User: My target is a bacterial enzyme, 6-carboxy-5,6,7,8-tetrahydropterin synthase.

Target sequence: MFTCQKTYTDVPFAHRQHRHDGHCALIHGHNWSLTFEFGCEQLDDCGFVVDFGKLGQIKRWIGDNLDHACVFNEDDPMLPHFRELKDPSGEPVLKCHVMESCSSEGVAQHLFEVVTPIIAELTGGRAHLLSVKVDEDARNSASYRATSNELR

Starting minibinder, 71 residues: GLEELIARFDPELQPHFRRALRILEVAREQGKVPVVLDAVVALAMTDGKTERQRREQREFARRLREEFAGQ

Backbone model:
């Protein structure tokens, strides 16, 4: 199996785990780095797993959904209070993004679910996403890796 | 005021600081500052790539809390 990686640095967003009984229940932010690992059994005609110049849809998704966002669990009781805050024209003033779990592990899994179909379509199924690693900072990270079932 | 302070900060940070201030001004008009203050301050503190930018973020965060705490 051949592999390659793409890292997106300087992605600031805030999150919280509302169920936690300590500091993680307080909303806090990081300047995240997001690393995507791709794999294939057969390289393309240029000898690539994926062409890094063709990954623009991933960068756009990150910019649209995570950059300067507040990220919440979908069942966070404070979410409606954040969403209902609107300017005089009726537009939301906070950029909110919702996922099943917004812990660093949950963010990694969410990104895996979002990006997997992008790679499948881009490569006609020849290449696939193997893992996502999210770095909160230089010392702390979490990863989600494909299972045997997800690689089919 | 805060708008004049923002104009003295790194131009890269200024749009984000203005957005933070606007959010809190809207929240104050609706009585929702306690709901959103921590989220807004957290976002204002996450953009810094240099020590100078991070120092300016800490100063702006302190000033936001001074202006909006107890609202």
């Amino acid at each position: 199996m051949f592999t390659c990686q793409k890292t997106y640095t300087d992605v600031p967003f805030a999150h919280r785990q509302h169920r936690h009984d300590g500091h993680c229940a307080l909303i806090h932010g990081h300047n995240w780095s997001l690393t995507f690992e791709f794999g294939c059994e057969q390289l393309d005609d240029c000898g690539f797993v994926v062409d890094f110049g063709k990954l623009g849809q991933i960068k756009r998704w990150i910019g649209d959904n995570l950059d300067h966002a507040c990220v919440f669990n979908e069942d966070d009781p404070m979410l409606p209070h954040f969403r209902e805050l609107k300017d005089p024209s009726g537009e939301p003033v906070l950029k909110c993004h919702v996922m099943e779990s917004c812990s660093s592990e949950g963010v990694a899994q969410h990104l895996f679910e979002v990006v997997t179909p992008i790679i499948a379509e881009l490569t006609g199924g020849r290449a696939h996403l193997l893992s996502v690693k999210v770095d909160e900072d230089a010392r702390n990270s979490a990863s989600y890796r494909a299972t045997s079932n997800e690689l089919r | 005021g805060l708008e004049e302070l923002i104009a003295r900060f790194d131009p890269e940070l200024q749009p984000h600081f203005r957005r933070a201030l606007r959010i809190l001004e809207v929240a104050r008009e609706q009585g929702k500052v306690p709901v959103v203050l921590d989220a807004v301050v957290a976002l204002a503190m996450t953009d810094g790539k240099t020590e100078r930018q991070r120092r300016e973020q800490r100063e702006f965060a302190r000033r936001l809390r001074e202006e909006f705490a107890g609202q």

Where does the binder sit?

Expert: Its second and third helices lie against a largely hydrophobic patch that includes target Phe82, Leu85, Val93 and Leu94. The third helix and the following loop extend over the target's strands, near Ala14, Gly29 and His30. All structures and binding effects here are computed estimates that only experiments could confirm. Each trial is compared with the baseline, the best design so far.

User: What is the verdict on His16→Ser with Leu43→His?

Expert: Strongly detrimental, by prediction. In the baseline, binder His16 on helix 2 hydrogen-bonds to target His68, while Leu43 on helix 3 nestles among target Phe13, Ala14, His68, Ala69 and Cys70. The variant has no reliable placement. Serine may be too short and histidine too polar, but their effects cannot be separated.

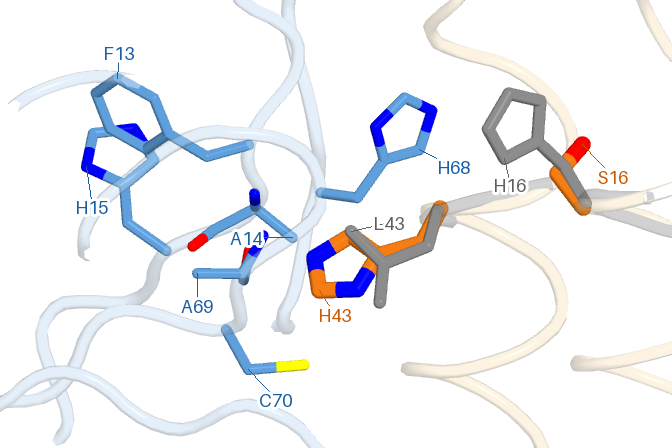
Leu43→His and His16→Ser overlaid on the baseline pose, with old side chains gray, new ones orange, and target residues including Phe13, Ala14 and His68 blue. Here and below, any dashes link polar atoms that lie close in one sampled model; the discussion ignores those that don't recur across predictions.

User: I need a binder at least as good as the baseline. Does Val35→Arg with Leu43→Val clear that bar?

Expert: No, it is predicted to fall far short. Binder Val35 on helix 3 originally rests against target His81. Arginine adds bulk and charge there, while valine may underfill the space Leu43 occupies. Either could explain why no convincing complex emerges.

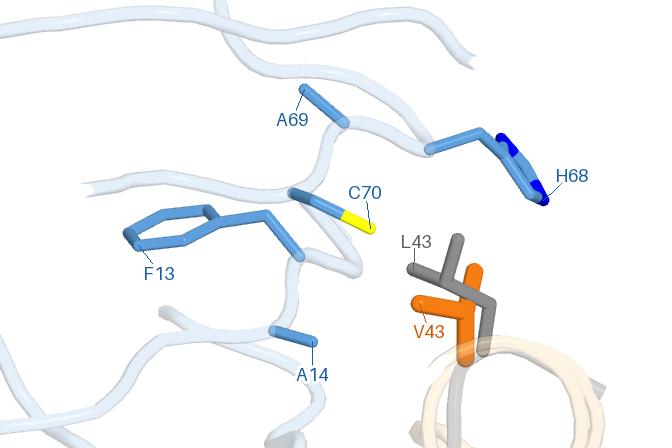
Leu43→Val overlaid on the baseline pose, near target Phe13, Ala14 and Cys70.

User: If I introduce Arg19→Leu, what happens to binding?

Expert: Predicted binding drops sharply. Binder Arg19 on helix 2 only grazes target His68, yet the leucine variant cannot be placed reliably. So faint a contact does not explain the loss.

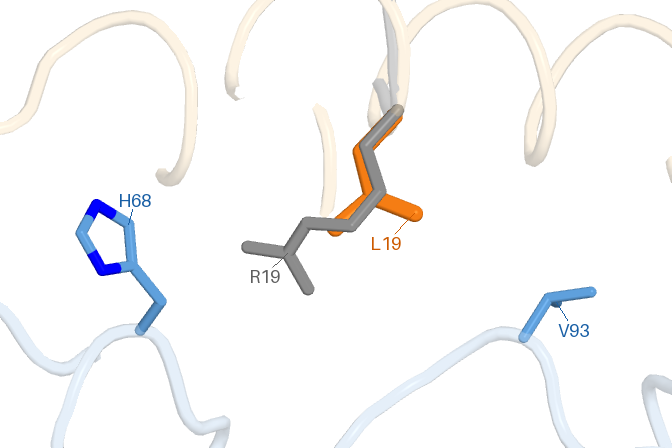
Arg19→Leu overlaid on the baseline pose, near target His68 and Val93.

User: Where does Thr46→Gln with Asp47→His stand?

Expert: Far behind the baseline in the predictions. In the binder's loop, Thr46 lies against target Gly29 and His30, and Asp47 hydrogen-bonds to target His68. The larger replacements may crowd this area, though the variant's position is uncertain and neither edit is isolated.

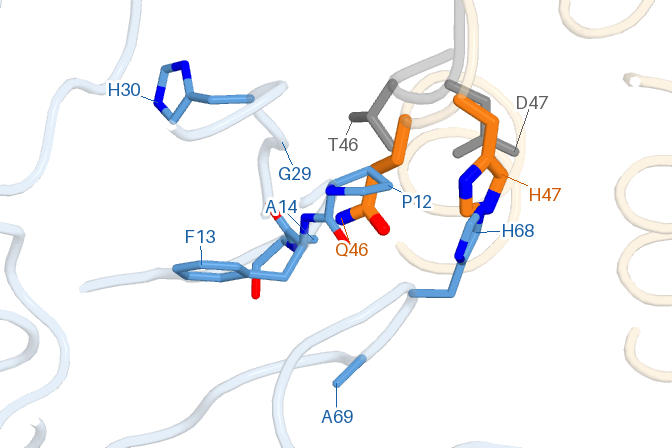
Thr46→Gln and Asp47→His overlaid on the baseline pose, near target Gly29, His30 and His68.

User: And the verdict on Ala42→Val?

Expert: Neutral, as modelled. Binder Ala42 on helix 3 touches target His28, and valine also reaches Gly29. The extra contact brings no clear benefit, so alanine stays.

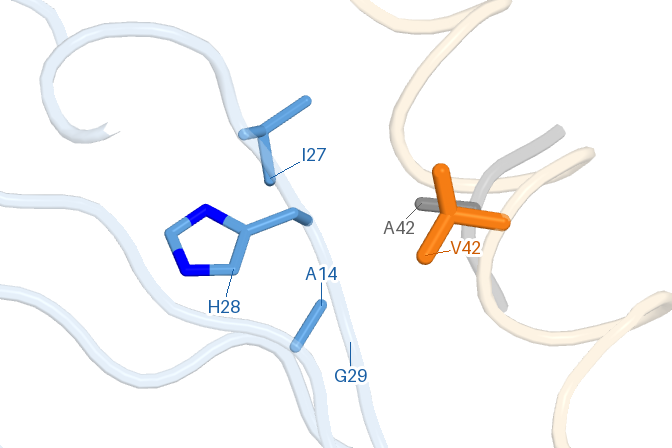
Ala42→Val beside target His28 and Gly29.

User: Is Asp47→Asn at least as good as the baseline?

Expert: Yes, it is expected to match it, though it is not adopted. Asparagine gives up the hydrogen bond to target His68 and only brushes Pro12 and Asn31, suggesting that both the bond and the negative charge are dispensable.

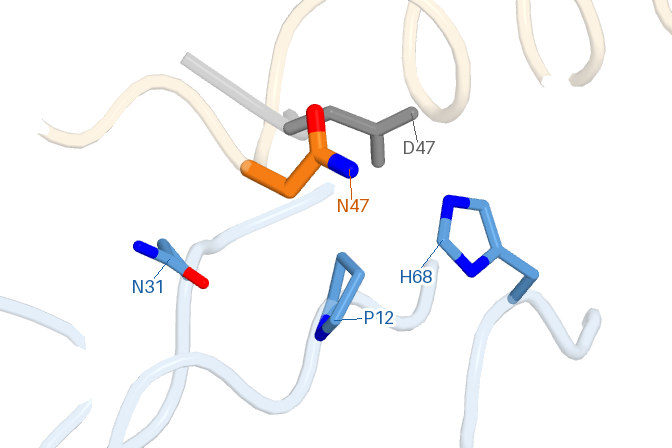
Asp47→Asn with target Pro12, Asn31 and His68.

User: What happens to binding with Asp47→Ile?

Expert: Computed binding decreases, and the binder has no dependable pose. Since asparagine loses the bond to target His68 harmlessly, the likelier problem is a branched, hydrophobic side chain at this point in the loop.

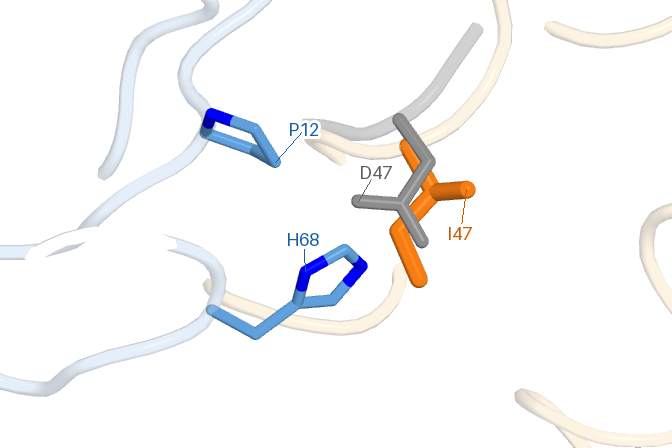
Asp47→Ile with target Pro12 and His68.

User: How does Gln30→Glu compare with the baseline?

Expert: It is predicted to trail far behind. Binder Gln30 on helix 2 hydrogen-bonds to the backbone of target Lys86, whereas the variant finds no clear placement. Glutamate cannot donate a hydrogen bond and may be repelled by target Glu84.

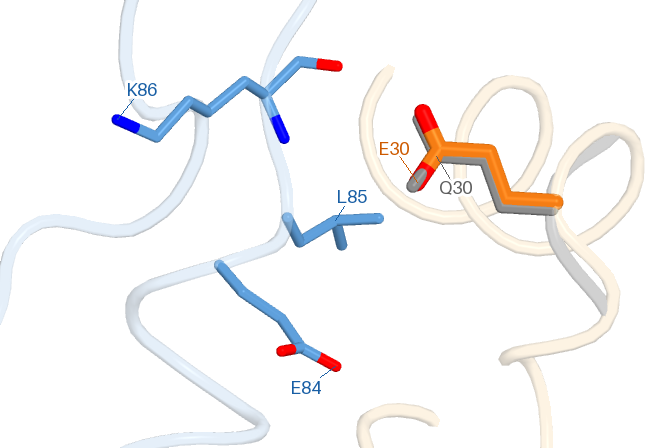
Gln30→Glu overlaid on the baseline pose, near target Glu84, Leu85 and Lys86.

User: What is the verdict on Arg22→Phe with Val26→Leu?

Expert: Detrimental, by prediction. On binder helix 2, Arg22 forms a salt bridge with target Asp87, and Val26 leans on target Leu85. Phenylalanine cannot keep that charge pairing, but with paired edits and an uncertain pose, the cause stays open.

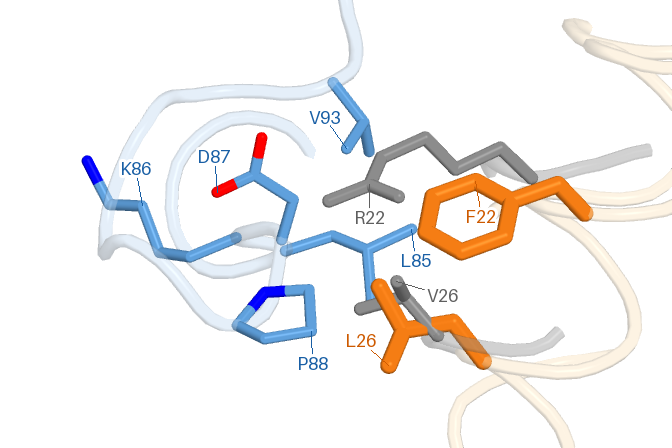
Arg22→Phe and Val26→Leu near target Leu85, Asp87 and Val93.

User: Does Ala39→Pro meet the baseline's standard?

Expert: No, its predicted binding falls far short. Binder Ala39 sits within helix 3, against target Ile27 and Phe82. Proline lacks the backbone hydrogen a helix relies on and may distort this one, consistent with the absence of a trustworthy pose.

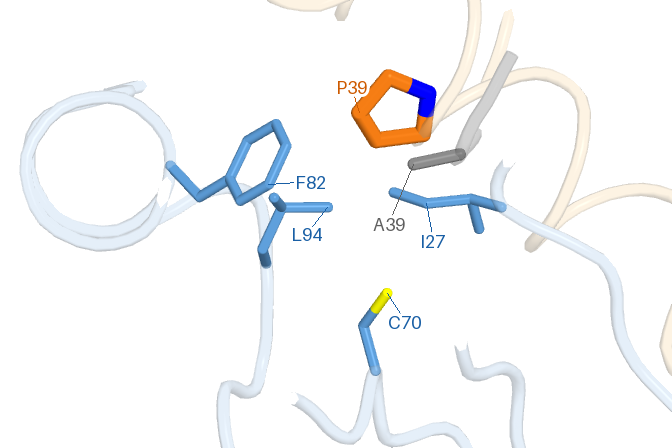
Ala39→Pro near target Ile27, Cys70 and Phe82.

User: Suppose I introduce Ala39→Met. What happens?

Expert: Predicted binding increases greatly, and this becomes the baseline. Where alanine meets target Ile27 and Phe82, methionine reaches Ala14, Arg16, Cys70, Phe72 and Phe82. Its long, flexible, nonpolar side chain probably fills a pocket that alanine leaves mostly empty, outweighing binder Ala42's lost contact with target His28.

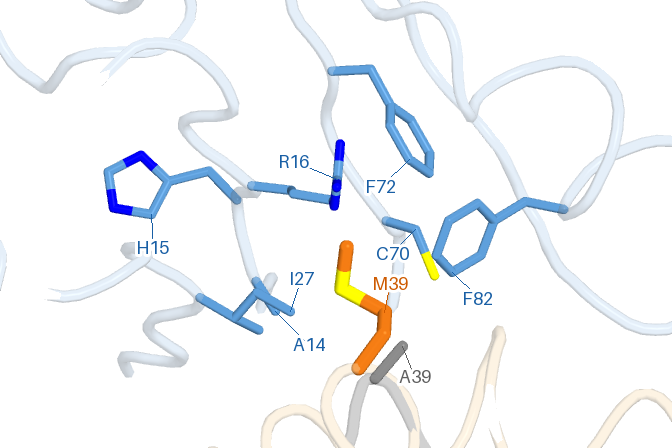
Ala39→Met among target Arg16, Cys70, Phe72 and Phe82.

User: Where does His16→Leu stand?

Expert: Far behind the new baseline, as computed. Histidine both rests on and hydrogen-bonds to target His68, which leucine hardly reaches. Binder Met39 also loses target Ala14, and binder Leu43 loses target Phe13, so the polar contact may help seat the wider interface.

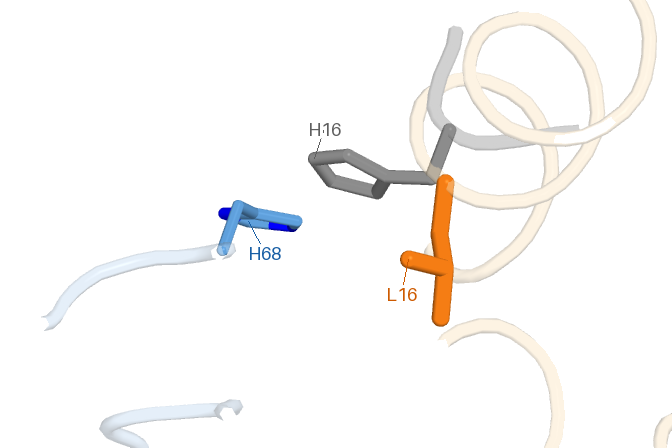
His16→Leu beside target His68.

User: What is the verdict on Arg22→Gln with Val26→Ser?

Expert: Strongly detrimental in the predictions, with no settled pose. Binder Arg22 has no consistent partner in this baseline, while Val26 covers target Leu85. Losing that hydrophobic contact is a plausible cause, though serine is not tested alone.

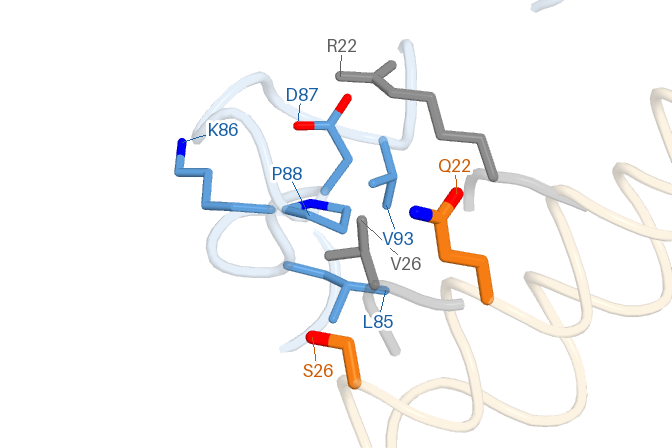
Arg22→Gln and Val26→Ser near target Leu85, Asp87 and Val93.

User: Does Arg22→His with Asp47→Gly clear the bar?

Expert: Yes, it is predicted to surpass the baseline, and both edits are carried forward. Binder His22 only skims target Asp87 and Val93. The loop gives up its bond to target His68, while the backbones of binder Gly47 and Gly48 hydrogen-bond to target Asn31. Binder Arg19 also gains a bond to target His68's backbone, and binder Val26 reaches target Asp87. Glycine's flexibility may let the loop settle, but neither edit can take sole credit.

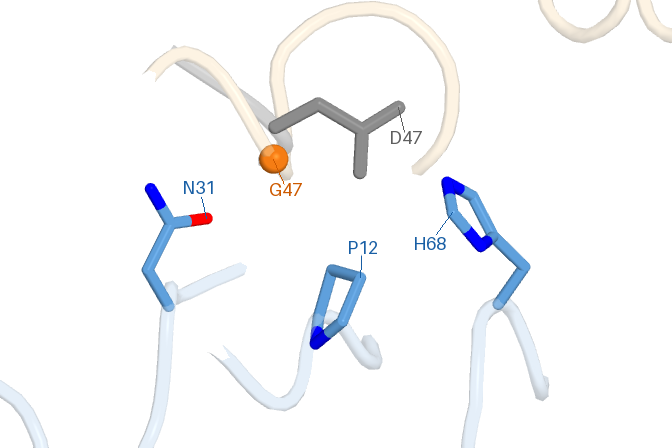
Asp47→Gly with target Pro12, Asn31 and His68.

User: What does Val26→Leu alone do to binding?

Expert: Modelled binding stays put, and valine remains. Valine touches target Leu85, Asp87 and Val93, while leucine keeps only Asp87. Binder Arg19 loses its hydrogen bond, but binder Lys32 and Val35 gain contact with target Glu84 and His81 respectively, perhaps compensating.

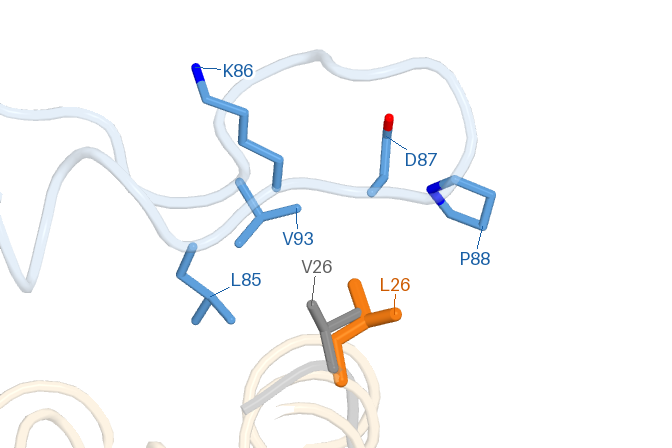
Val26→Leu near target Leu85, Asp87 and Val93.

User: Where does Leu43→Gln fall relative to the baseline?

Expert: Far behind, by prediction. Leucine lies against target Ala14 and His68. Glutamine instead hydrogen-bonds to the backbones of target His68 and Ala69 and touches Cys70. Those bonds may not repay the cost of stripping water from an amide and losing leucine's hydrophobic fit.

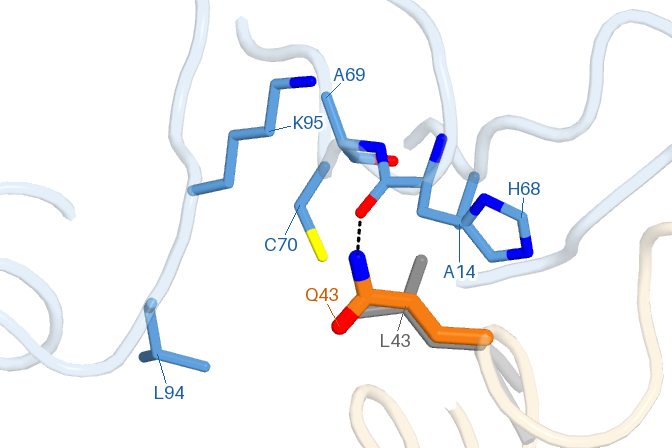
Leu43→Gln among target Ala14, His68, Ala69 and Cys70.

User: And the verdict on Thr46→Glu with Lys49→Arg?

Expert: Strongly detrimental, as computed. Binder Thr46 touches target Pro12, Gly29 and His30. Glutamate trades His30 for Phe13 and bonds to target Ala14's backbone. Further along the loop, arginine loosens lysine's contact with target Asp10. Binder Leu43 also loses target Ala14 and His68. Burying a charge may be costly, but either edit could contribute.

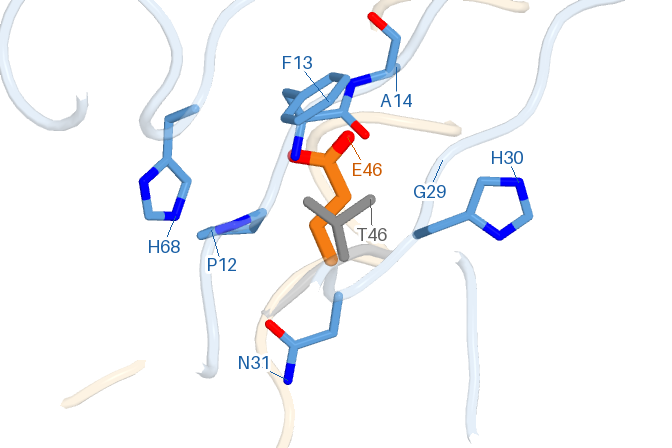
Thr46→Glu near target Pro12, Phe13, Ala14 and Gly29.

User: Is His16→Gln at least as good as the baseline?

Expert: Yes, it is predicted to match it, so histidine stays. Glutamine makes less close contact with target His68 but keeps the hydrogen bond. Set beside the leucine result, this suggests that polarity matters more than the ring.

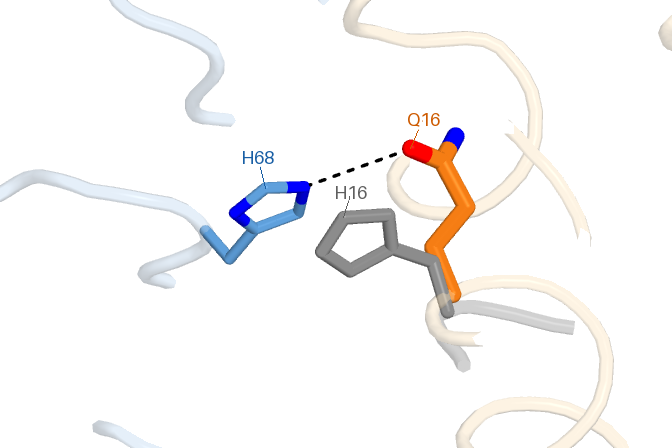
His16→Gln beside target His68.

User: If I introduce Thr46→Val, what happens?

Expert: Predicted binding increases, and the edit is kept. Both side chains touch target Pro12, Gly29 and His30, so the contacts alone do not explain the gain. Valine replaces a hydroxyl with a methyl in nearly the same shape, probably making it easier to bury.

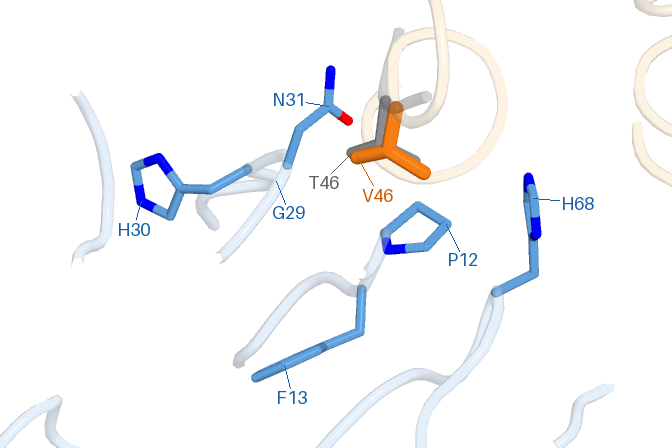
Thr46→Val against target Pro12, Gly29 and His30.

User: Which design is best overall?

Expert: The one carrying Arg22→His, Ala39→Met, Thr46→Val and Asp47→Gly. It is predicted to bind far better than the start, with a confidently modelled interface.

Final sequence: GLEELIARFDPELQPHFRRALHILEVAREQGKVPVVLDMVVALAMVGGKTERQRREQREFARRLREEFAGQ

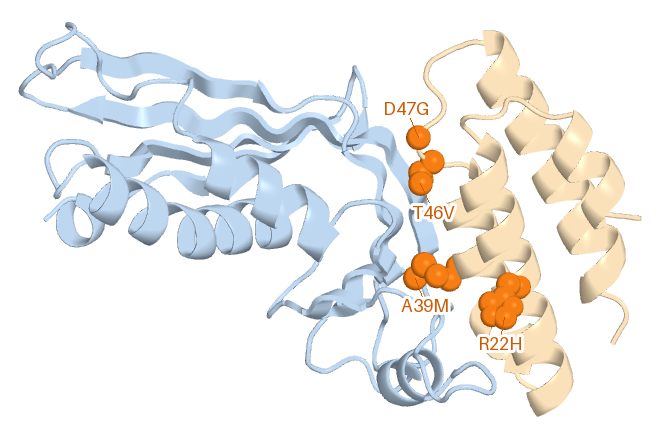
The final complex, with the target pale blue, the binder pale orange and side chains that differ from the start as orange spheres.

User: What does this target want from a binder?

Expert: The predictions favor a hydrophobic center: methionine at binder position 39 reaching target Cys70, Phe72 and Phe82, and leucine at 43 beside target Ala14. Binder Ile23, Val26, Ala27, Val35 and Val36 cover the neighboring nonpolar patch. In the loop, they favor compact, nonpolar valine at 46 and, alongside His22, glycine at 47, with the backbone bonding to target Asn31.

Around the edge, they favor histidine or glutamine at 16 facing target His68, arginine at 19, and glutamine at 30 for target Lys86's backbone. Binder Lys32 pairs with target Glu84, though no trial tests it.

They disfavor proline at 39, leucine at 16 or 19, glutamate at 30, isoleucine at 47, and polar glutamine at 43, even though it adds hydrogen bonds. Serine at 26 and long polar side chains at 46 also look risky, but that evidence comes only from paired edits.